# Shaping a nanobody against a CBS domain-containing protein

The target is a CBS domain-containing protein from Asticcacaulis.

Target sequence: MHVKDIMSADFKFARPQTTLREAAVLMRDGDYGYLPIGDSEKLKGAVTDRDIVIRAVAAGLSADTPVSEIMSESIIYCFEDDDIREAADMMKREQIRRLAVLNDAKRLVGIITLGDIARADEQRLAGEIELQVAQPA

Starting nanobody, numbered sequentially along the chain: EVQLVESGGGLVQPGGSLRLSCAASGFTGLILSMSWVRQAPGKGLEWIGRITVIKQTYYNPSLQSLVTISRDNSKNTLYLQMNSLRAEDTATYYCARGIFSDIEDMDYWGQGTTVTVSS

This is the structural model for those sequences.
């Protein structure tokens, strides 16, 4: 099972100059807490809703502050053709719950979460149980 | 009017250390991301590193082991600590405001302070 089989391709992508207010609106309207940051050709960073609370609100930064002031620029990513176990191992090693997903041209094509992997594993296990129950005993 | 003023330059022997300062004035509120940039004689501008308002630092990989950037937000002052200086570190050192290493996108520049590393 490859990352592209279970990743979210419906994500928002914002620029470094995007304000915290705008980022929060994107997160609210897209109902997820991870926003990759960059231009049309290169991923430059990422910001989470927790980053906004802990790094910006706690520091007294205004909502008009650019996300580049608080984003993480050490981006951990995987490729869309990677096995989902490799993505999970990377999340474990780096202690993160989300990865940017790139294609062969190193362009952002999706986001994969620990929850995506867990749901896919539960569906696989449920399918195996259904096959066993359907077999003549 | 926004002003950035560097200080702390001078003559230093090889292997020595210097700490440069950049005092900022004329801003309403906190200064956001700031960079250090240098220009050796007869050469182009070289980005050294950047520090965000929350003190996250990013460095030019070729200089990362030689420099440390810090800031004191209560004084609106940035610092550049340089260690193990070499003759090739002789340059004019500037502070500038900008988000990334793209020197073309920096909108405020100091006048620079000169560091000479010589025996």
């Amino acid at each position: 099972m490859h990352v592209k089989d279970i990743m979210s391709a419906d994500f928002k992508f914002a620029r470094p100059q995007t304000t915290l207010r705008e980022a929060a609106v994107l997160m609210r309207d897209g109902d997820y807490g991870y926003l990759p940051i960059g231009d049309s050709e290169k991923l430059k960073g990422a910001v989470t809703d927790r980053d906004i609370v802990i790094r910006a609100v706690a520091a007294g930064l205004s909502a008009d502050t650019p996300v580049s002031e608080i984003m993480s620029e050490s981006i951990i990513y995987c490729f869309e053709d990677d096995d989902i176990r490799e993505a999970a191992d990377m999340m474990k090693r780096e202690q993160i719950r989300r990865l940017a997903v790139l294609n062969d041209a190193k362009r952002l094509v999706g986001i994969i979460t620990l929850g995506d992997i867990a749901r896919a594993d539960e569906q696989r296990l449920a399918g195996e149980i259904e096959l066993q129950v359907a077999q003549p005993a | 009017e926004v002003q950035l003023v560097e200080s702390g330059g001078g003559l230093v022997q090889p292997g020595g250390s210097l700490r440069l300062s950049c005092a900022a004035s004329g801003f309403t509120g906190l200064i956001l991301s700031m960079s250090w940039v240098r220009q050796a004689p007869g050469k182009g501008l070289e980005w050294i590193g950047r520090i965000t308002v929350i003190k996250q630092t990013y460095y030019n990989p070729s200089l990362q082991s030689l420099v440390t950037i810090s800031r004191d937000n209560s004084k609106n002052t940035l610092y550049l600590q340089m260690n193990s200086l070499r003759a090739e570190d002789t340059a004019t050192y500037y502070c500038a405001r900008g988000i990334f290493s793209d020197i073309e996108d920096m909108d405020y520049w100091g006048q620079g302070t000169t560091v000479t590393v010589s025996s």

Every structure and binding effect here is a computer prediction, not a measurement.

## Across the three CDR loops

Is a design with the nanobody mutations L30P, Q56M, Y58F and I99L better, worse or the same as the start?

It is predicted to be better and becomes the reference, the best design so far, on which new mutations are made. M56 settles against target R55 and I70, which glutamine only grazed. L99 keeps the contact with target Q17, reaches P66 and makes a backbone hydrogen bond to S68. F58 still lies against target E73 but loses the tyrosine's hydrogen bond to the M71 backbone, and P30 has no lasting contact. Improved packing may explain the gain, though no single mutation can be credited.

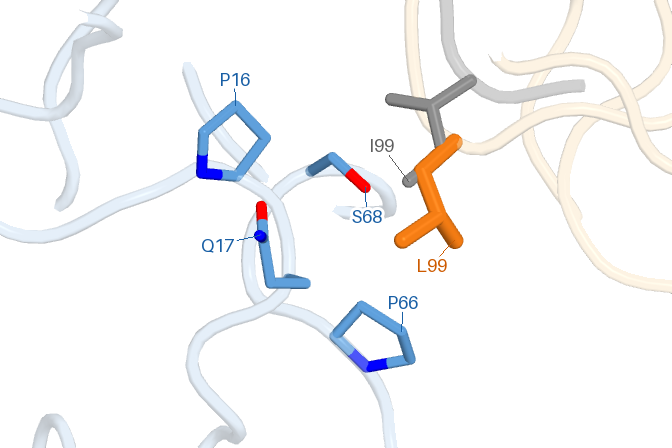
I99L beside target P16, Q17, P66 and S68, with the old side chain gray, the new one orange and the target blue. In every panel, a dashed line is a polar contact in that particular model; only those that persist from model to model count as bonds in the text.

Does combining L32M, T52I, V53T and F100L help or hurt?

It hurts predicted binding badly. In the reference, nanobody L32, T52 and V53 all gather around target E69, while F100 rests on target K44, M71 and E73. The variant cannot be placed reliably, so its contacts are unknown. One plausible cost is that isoleucine lacks the hydroxyl that lets T52 hydrogen-bond to the target backbone.

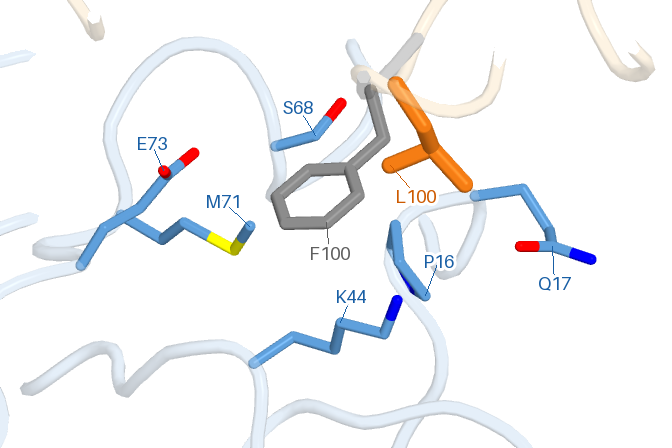
F100L overlaid on the reference pose, near target P16, K44, M71 and E73.

Is binding diminished in the design with L32D, R50L, F58R and L99F?

Yes, it is predicted to be greatly diminished, and no dependable pose emerges. L32D puts a negative charge where leucine met target P66 and the acidic E69, and R50L removes the positive charge that paired with target E73. Either could be damaging, but their effects cannot be separated from those of the other two mutations.

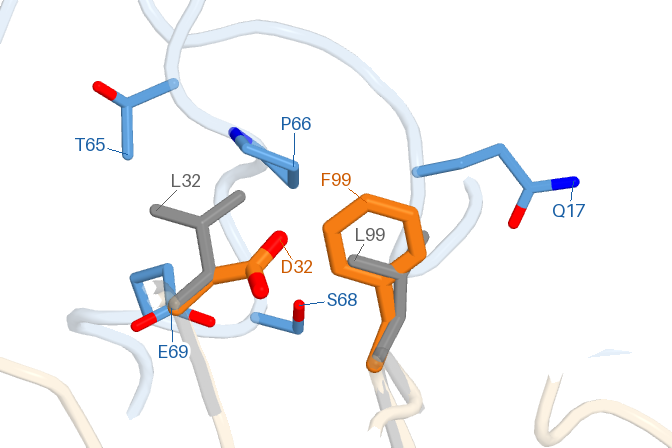
L99F and L32D overlaid on the reference pose, near target Q17, P66, S68 and E69.

Do R50K, T52Y, L99N and F100Y give the target a stronger partner than the reference?

No, a much weaker one is predicted, with no clear binding position. Lysine preserves the charge of nanobody R50, and tyrosine the ring of F100. However, T52Y forces a large ring into a threonine's place beside target E69, and L99N puts a polar amide where leucine leaned on target Q17 and P66. Crowding and poorer packing are both possible causes.

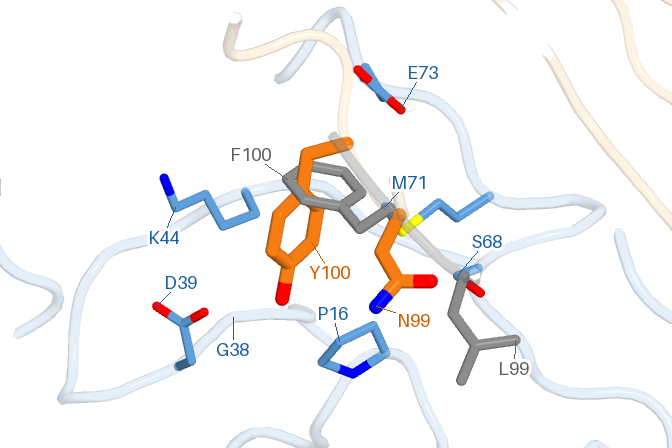
F100Y and L99N with target residues including P16, K44, S68, M71 and E73.

## Around target K44 and E73

With F100T alone, would the nanobody hold the target more firmly?

Yes, more firmly according to the prediction, and this design becomes the reference. The phenylalanine lay against target K44, M71 and E73, whereas threonine sits against P16 and K44. Nearby, nanobody D102 gains a salt bridge to target K42, D105 gains one to target K44, and L99 reaches target P16, although V53 loses touch with target L61. The smaller side chain may let CDR3 settle with its acidic residues closer to the target's lysines.

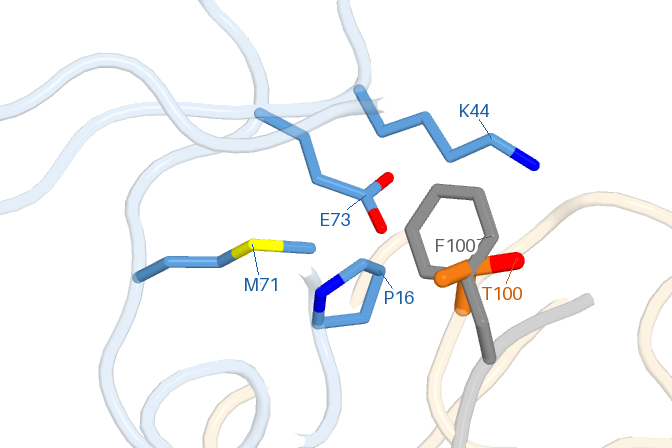
F100T with target P16, K44, M71 and E73.

Would you expect R50T to help the nanobody engage the target?

No, it is expected to hinder engagement. Nanobody R50 forms a salt bridge with target E73, while the short, neutral threonine makes no stable contact. T100 also comes away from target K44. Length and positive charge both seem useful at position 50.

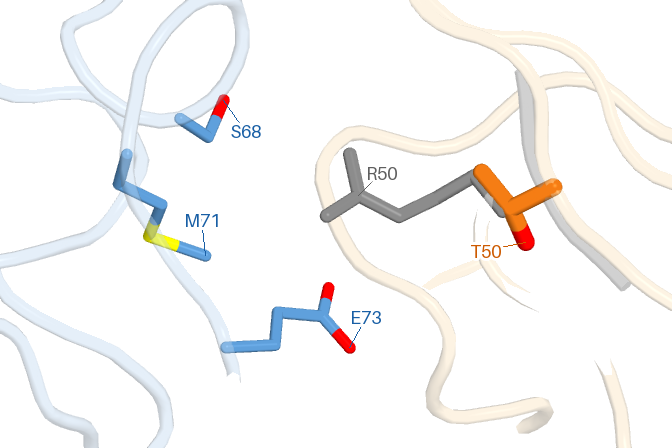
R50T with target S68, M71 and E73.

## Target E69 and the surfaces on either side

Is a design with T52N, M56Q, G98A and T100V better, worse or the same as the reference?

It is far worse in the prediction, and its placement is uncertain. The mutations alter nanobody T52, which bonds to the backbone of target E69, and undo the methionine lying on target R55 and I70. T100V removes a hydroxyl next to target P16 and K44. Nanobody G98 has no lasting contact, but replacing a glycine can restrict a loop's shape. Any of these could contribute.

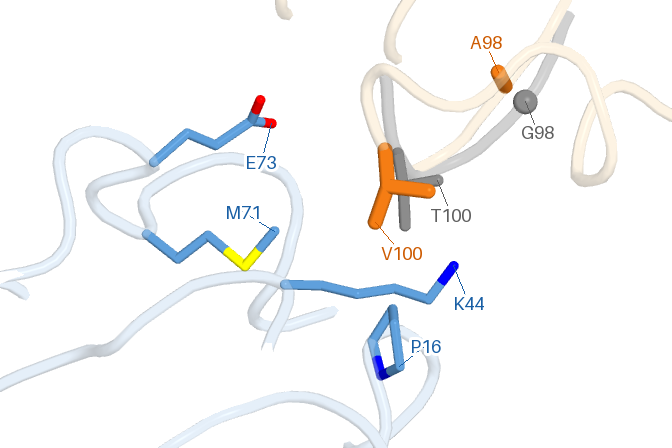
T100V and G98A with target P16, K44, M71 and E73.

Does S33K help or hurt?

It hurts severely in the model, leaving no trustworthy pose. A lysine near a glutamate might look attractive, but nanobody S33 already hydrogen-bonds to target E69 through both its backbone and its side chain. A long lysine probably cannot fit this close arrangement, however complementary its charge.

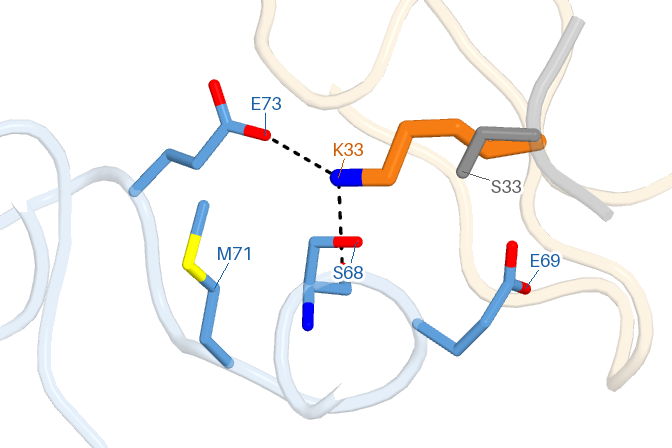
S33K with target S68, E69, M71 and E73.

Is binding diminished by I54Q, F58R, L99A and D102Y together?

Yes, predicted binding falls sharply, and the new contacts cannot be assigned with confidence. In the reference, I54 rests on target R55, L61 and I70, F58 on target E73, and L99 on target P16, Q17 and P66, while D102 pairs with target K42 and K44. The design makes the first two polar, shortens the third and neutralizes the fourth, so several losses may add up.

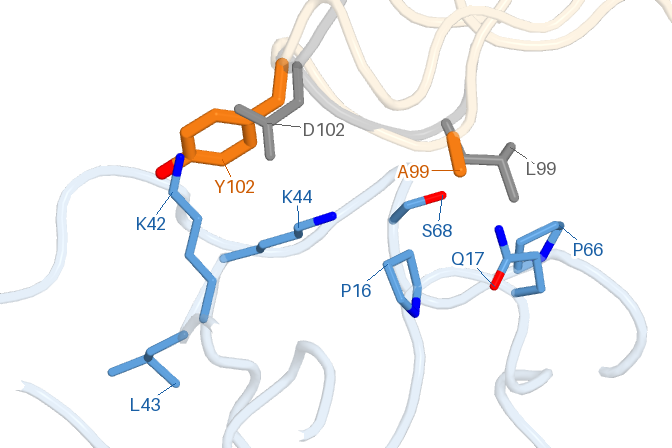
L99A and D102Y with target residues including P16, Q17, K42, K44 and P66.

## The flanks of CDR2 and CDR3

Does M106I give the target a stronger partner?

No, the prediction is for a roughly equivalent one, so the reference keeps M106. Neither methionine nor isoleucine makes steady contact with the target from this CDR3 position, which probably explains why the exchange matters so little.

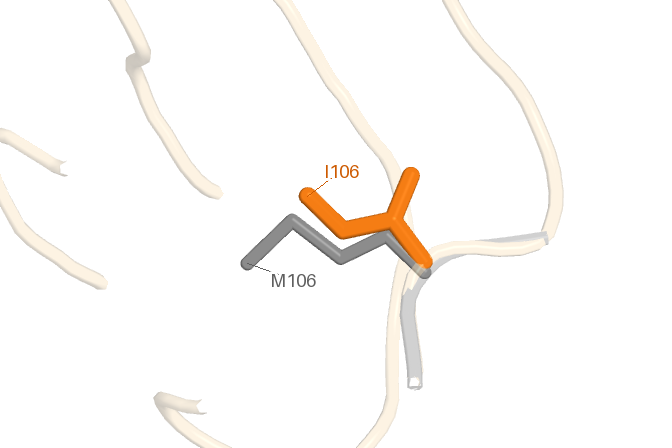
M106I, with no target residue close enough to be drawn.

If the nanobody carried F58H, would it hold on more firmly?

No, it is modelled to hold about as firmly as before, and F58 stays. Histidine lies against target E73 just as phenylalanine does, suggesting that either flat ring will serve. Nanobody D105 also comes near the like-charged target D39, without an evident net penalty.

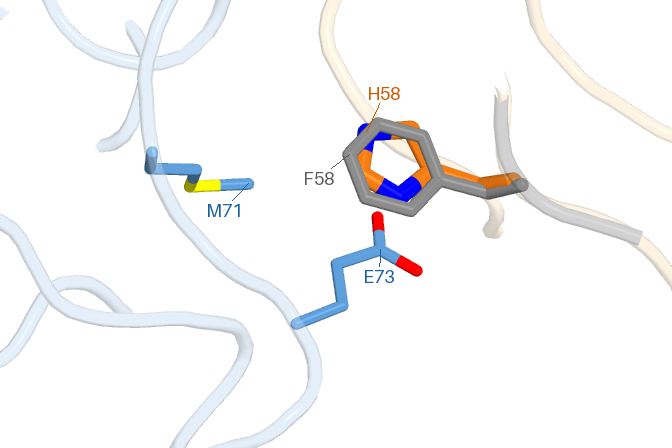
F58H with target M71 and E73.

Would you expect D102E to help the nanobody engage the target?

No, predicted engagement seems unaffected, and the mutation is not kept. Aspartate forms salt bridges with target K42 and K44, while the longer glutamate pairs only with K42. Keeping a negative charge near these lysines may matter more than its exact reach.

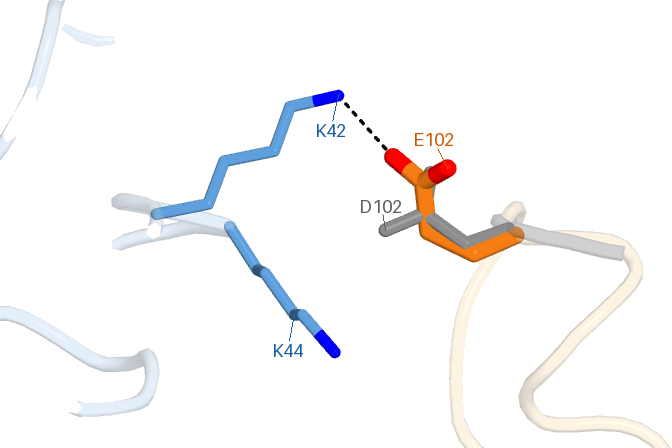
D102E with target K42 and K44.

## Along the target stretch from P66 to E73

Is the T52L design better, worse or the same as the reference?

It is predicted to be far worse. Leucine touches target E69 and I70 but cannot make threonine's hydrogen bond to the E69 backbone. Neighbouring nanobody V53 loses both its backbone hydrogen bond and its packing with E69, and M56 leaves target I70. New contacts from F58 to target S72 and from the S101 backbone to target E73 do not compensate. The small, polar threonine appears to keep CDR2 properly seated.

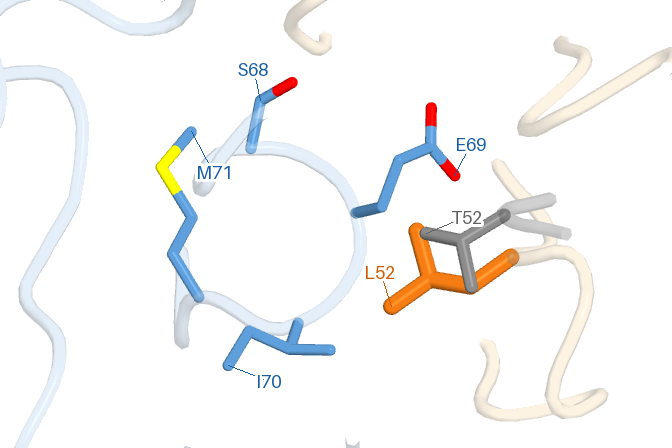
T52L with target S68, E69, I70 and M71.

Does L99W help or hurt?

It hurts computed binding. Tryptophan retains leucine's contacts with target Q17 and P66 and the backbone hydrogen bond to S68, but it no longer meets P16. The large, rigid ring finds no new partner and may fit this surface less well than leucine.

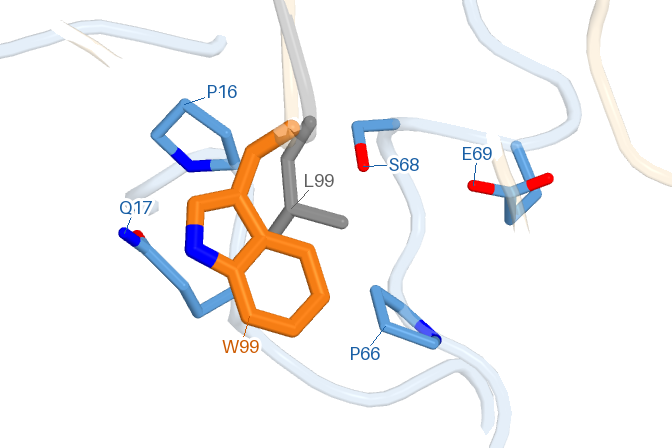
L99W with target P16, Q17, P66, S68 and E69.

Is binding diminished in the R50I design?

Yes, the model finds it diminished. Isoleucine only brushes target E73, where arginine made a salt bridge, and nanobody L99 loses its backbone hydrogen bond to target S68. F58 picks up target S72, and S101 makes a backbone hydrogen bond to target E73, but these are apparently not enough. As with R50T, the lost charge pair is the likely cause.

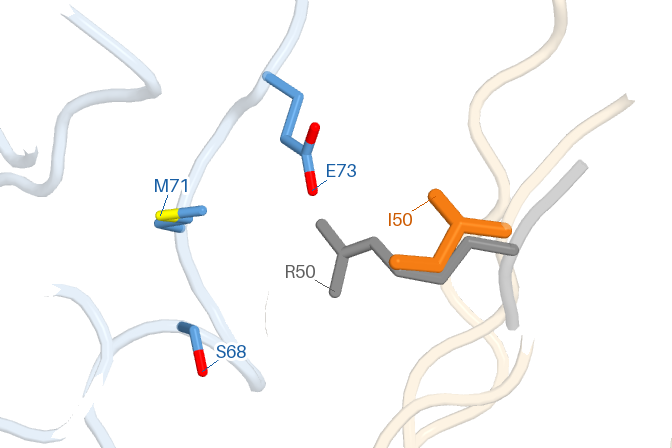
R50I with target S68, M71 and E73.

## The interface as a whole

The best design overall carries L30P, Q56M, Y58F, I99L and F100T. It is predicted to bind far better than the start, with moderate confidence in the modelled interface.

Its sequence: EVQLVESGGGLVQPGGSLRLSCAASGFTGPILSMSWVRQAPGKGLEWIGRITVIKMTFYNPSLQSLVTISRDNSKNTLYLQMNSLRAEDTATYYCARGLTSDIEDMDYWGQGTTVTVSS

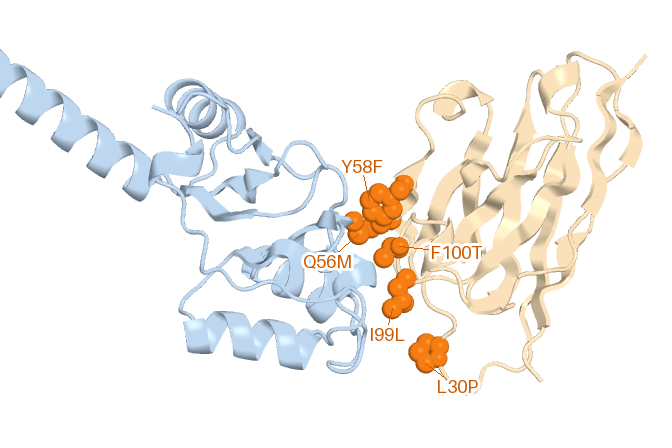
The whole final complex, with the target pale blue, the nanobody pale orange and the side chains that differ from the start as orange spheres.

What does this target want from a binder?

The predictions favor a close fit around target E69, with hydrogen bonds from nanobody S33, T52 and the V53 backbone, and packing from L32. Small hydroxyl-bearing side chains suit positions 33 and 52. Around this centre they favor complementary charges: arginine at 50 for target E73, and acidic residues at 102 and 105 for target K42 and K44.

Medium-sized nonpolar side chains complete the preferred interface, with I54 and M56 on target R55 and I70, and L99 on target P16, Q17 and P66, although positions 54 and 56 are only changed in combinations. Threonine is preferred to phenylalanine at 100. Position 58 accepts phenylalanine or histidine, 102 either acid, and 106 methionine or isoleucine.

The predictions argue against a long side chain at 33, a larger nonpolar one at 52, removing the charge at 50 and a bulky tryptophan at 99.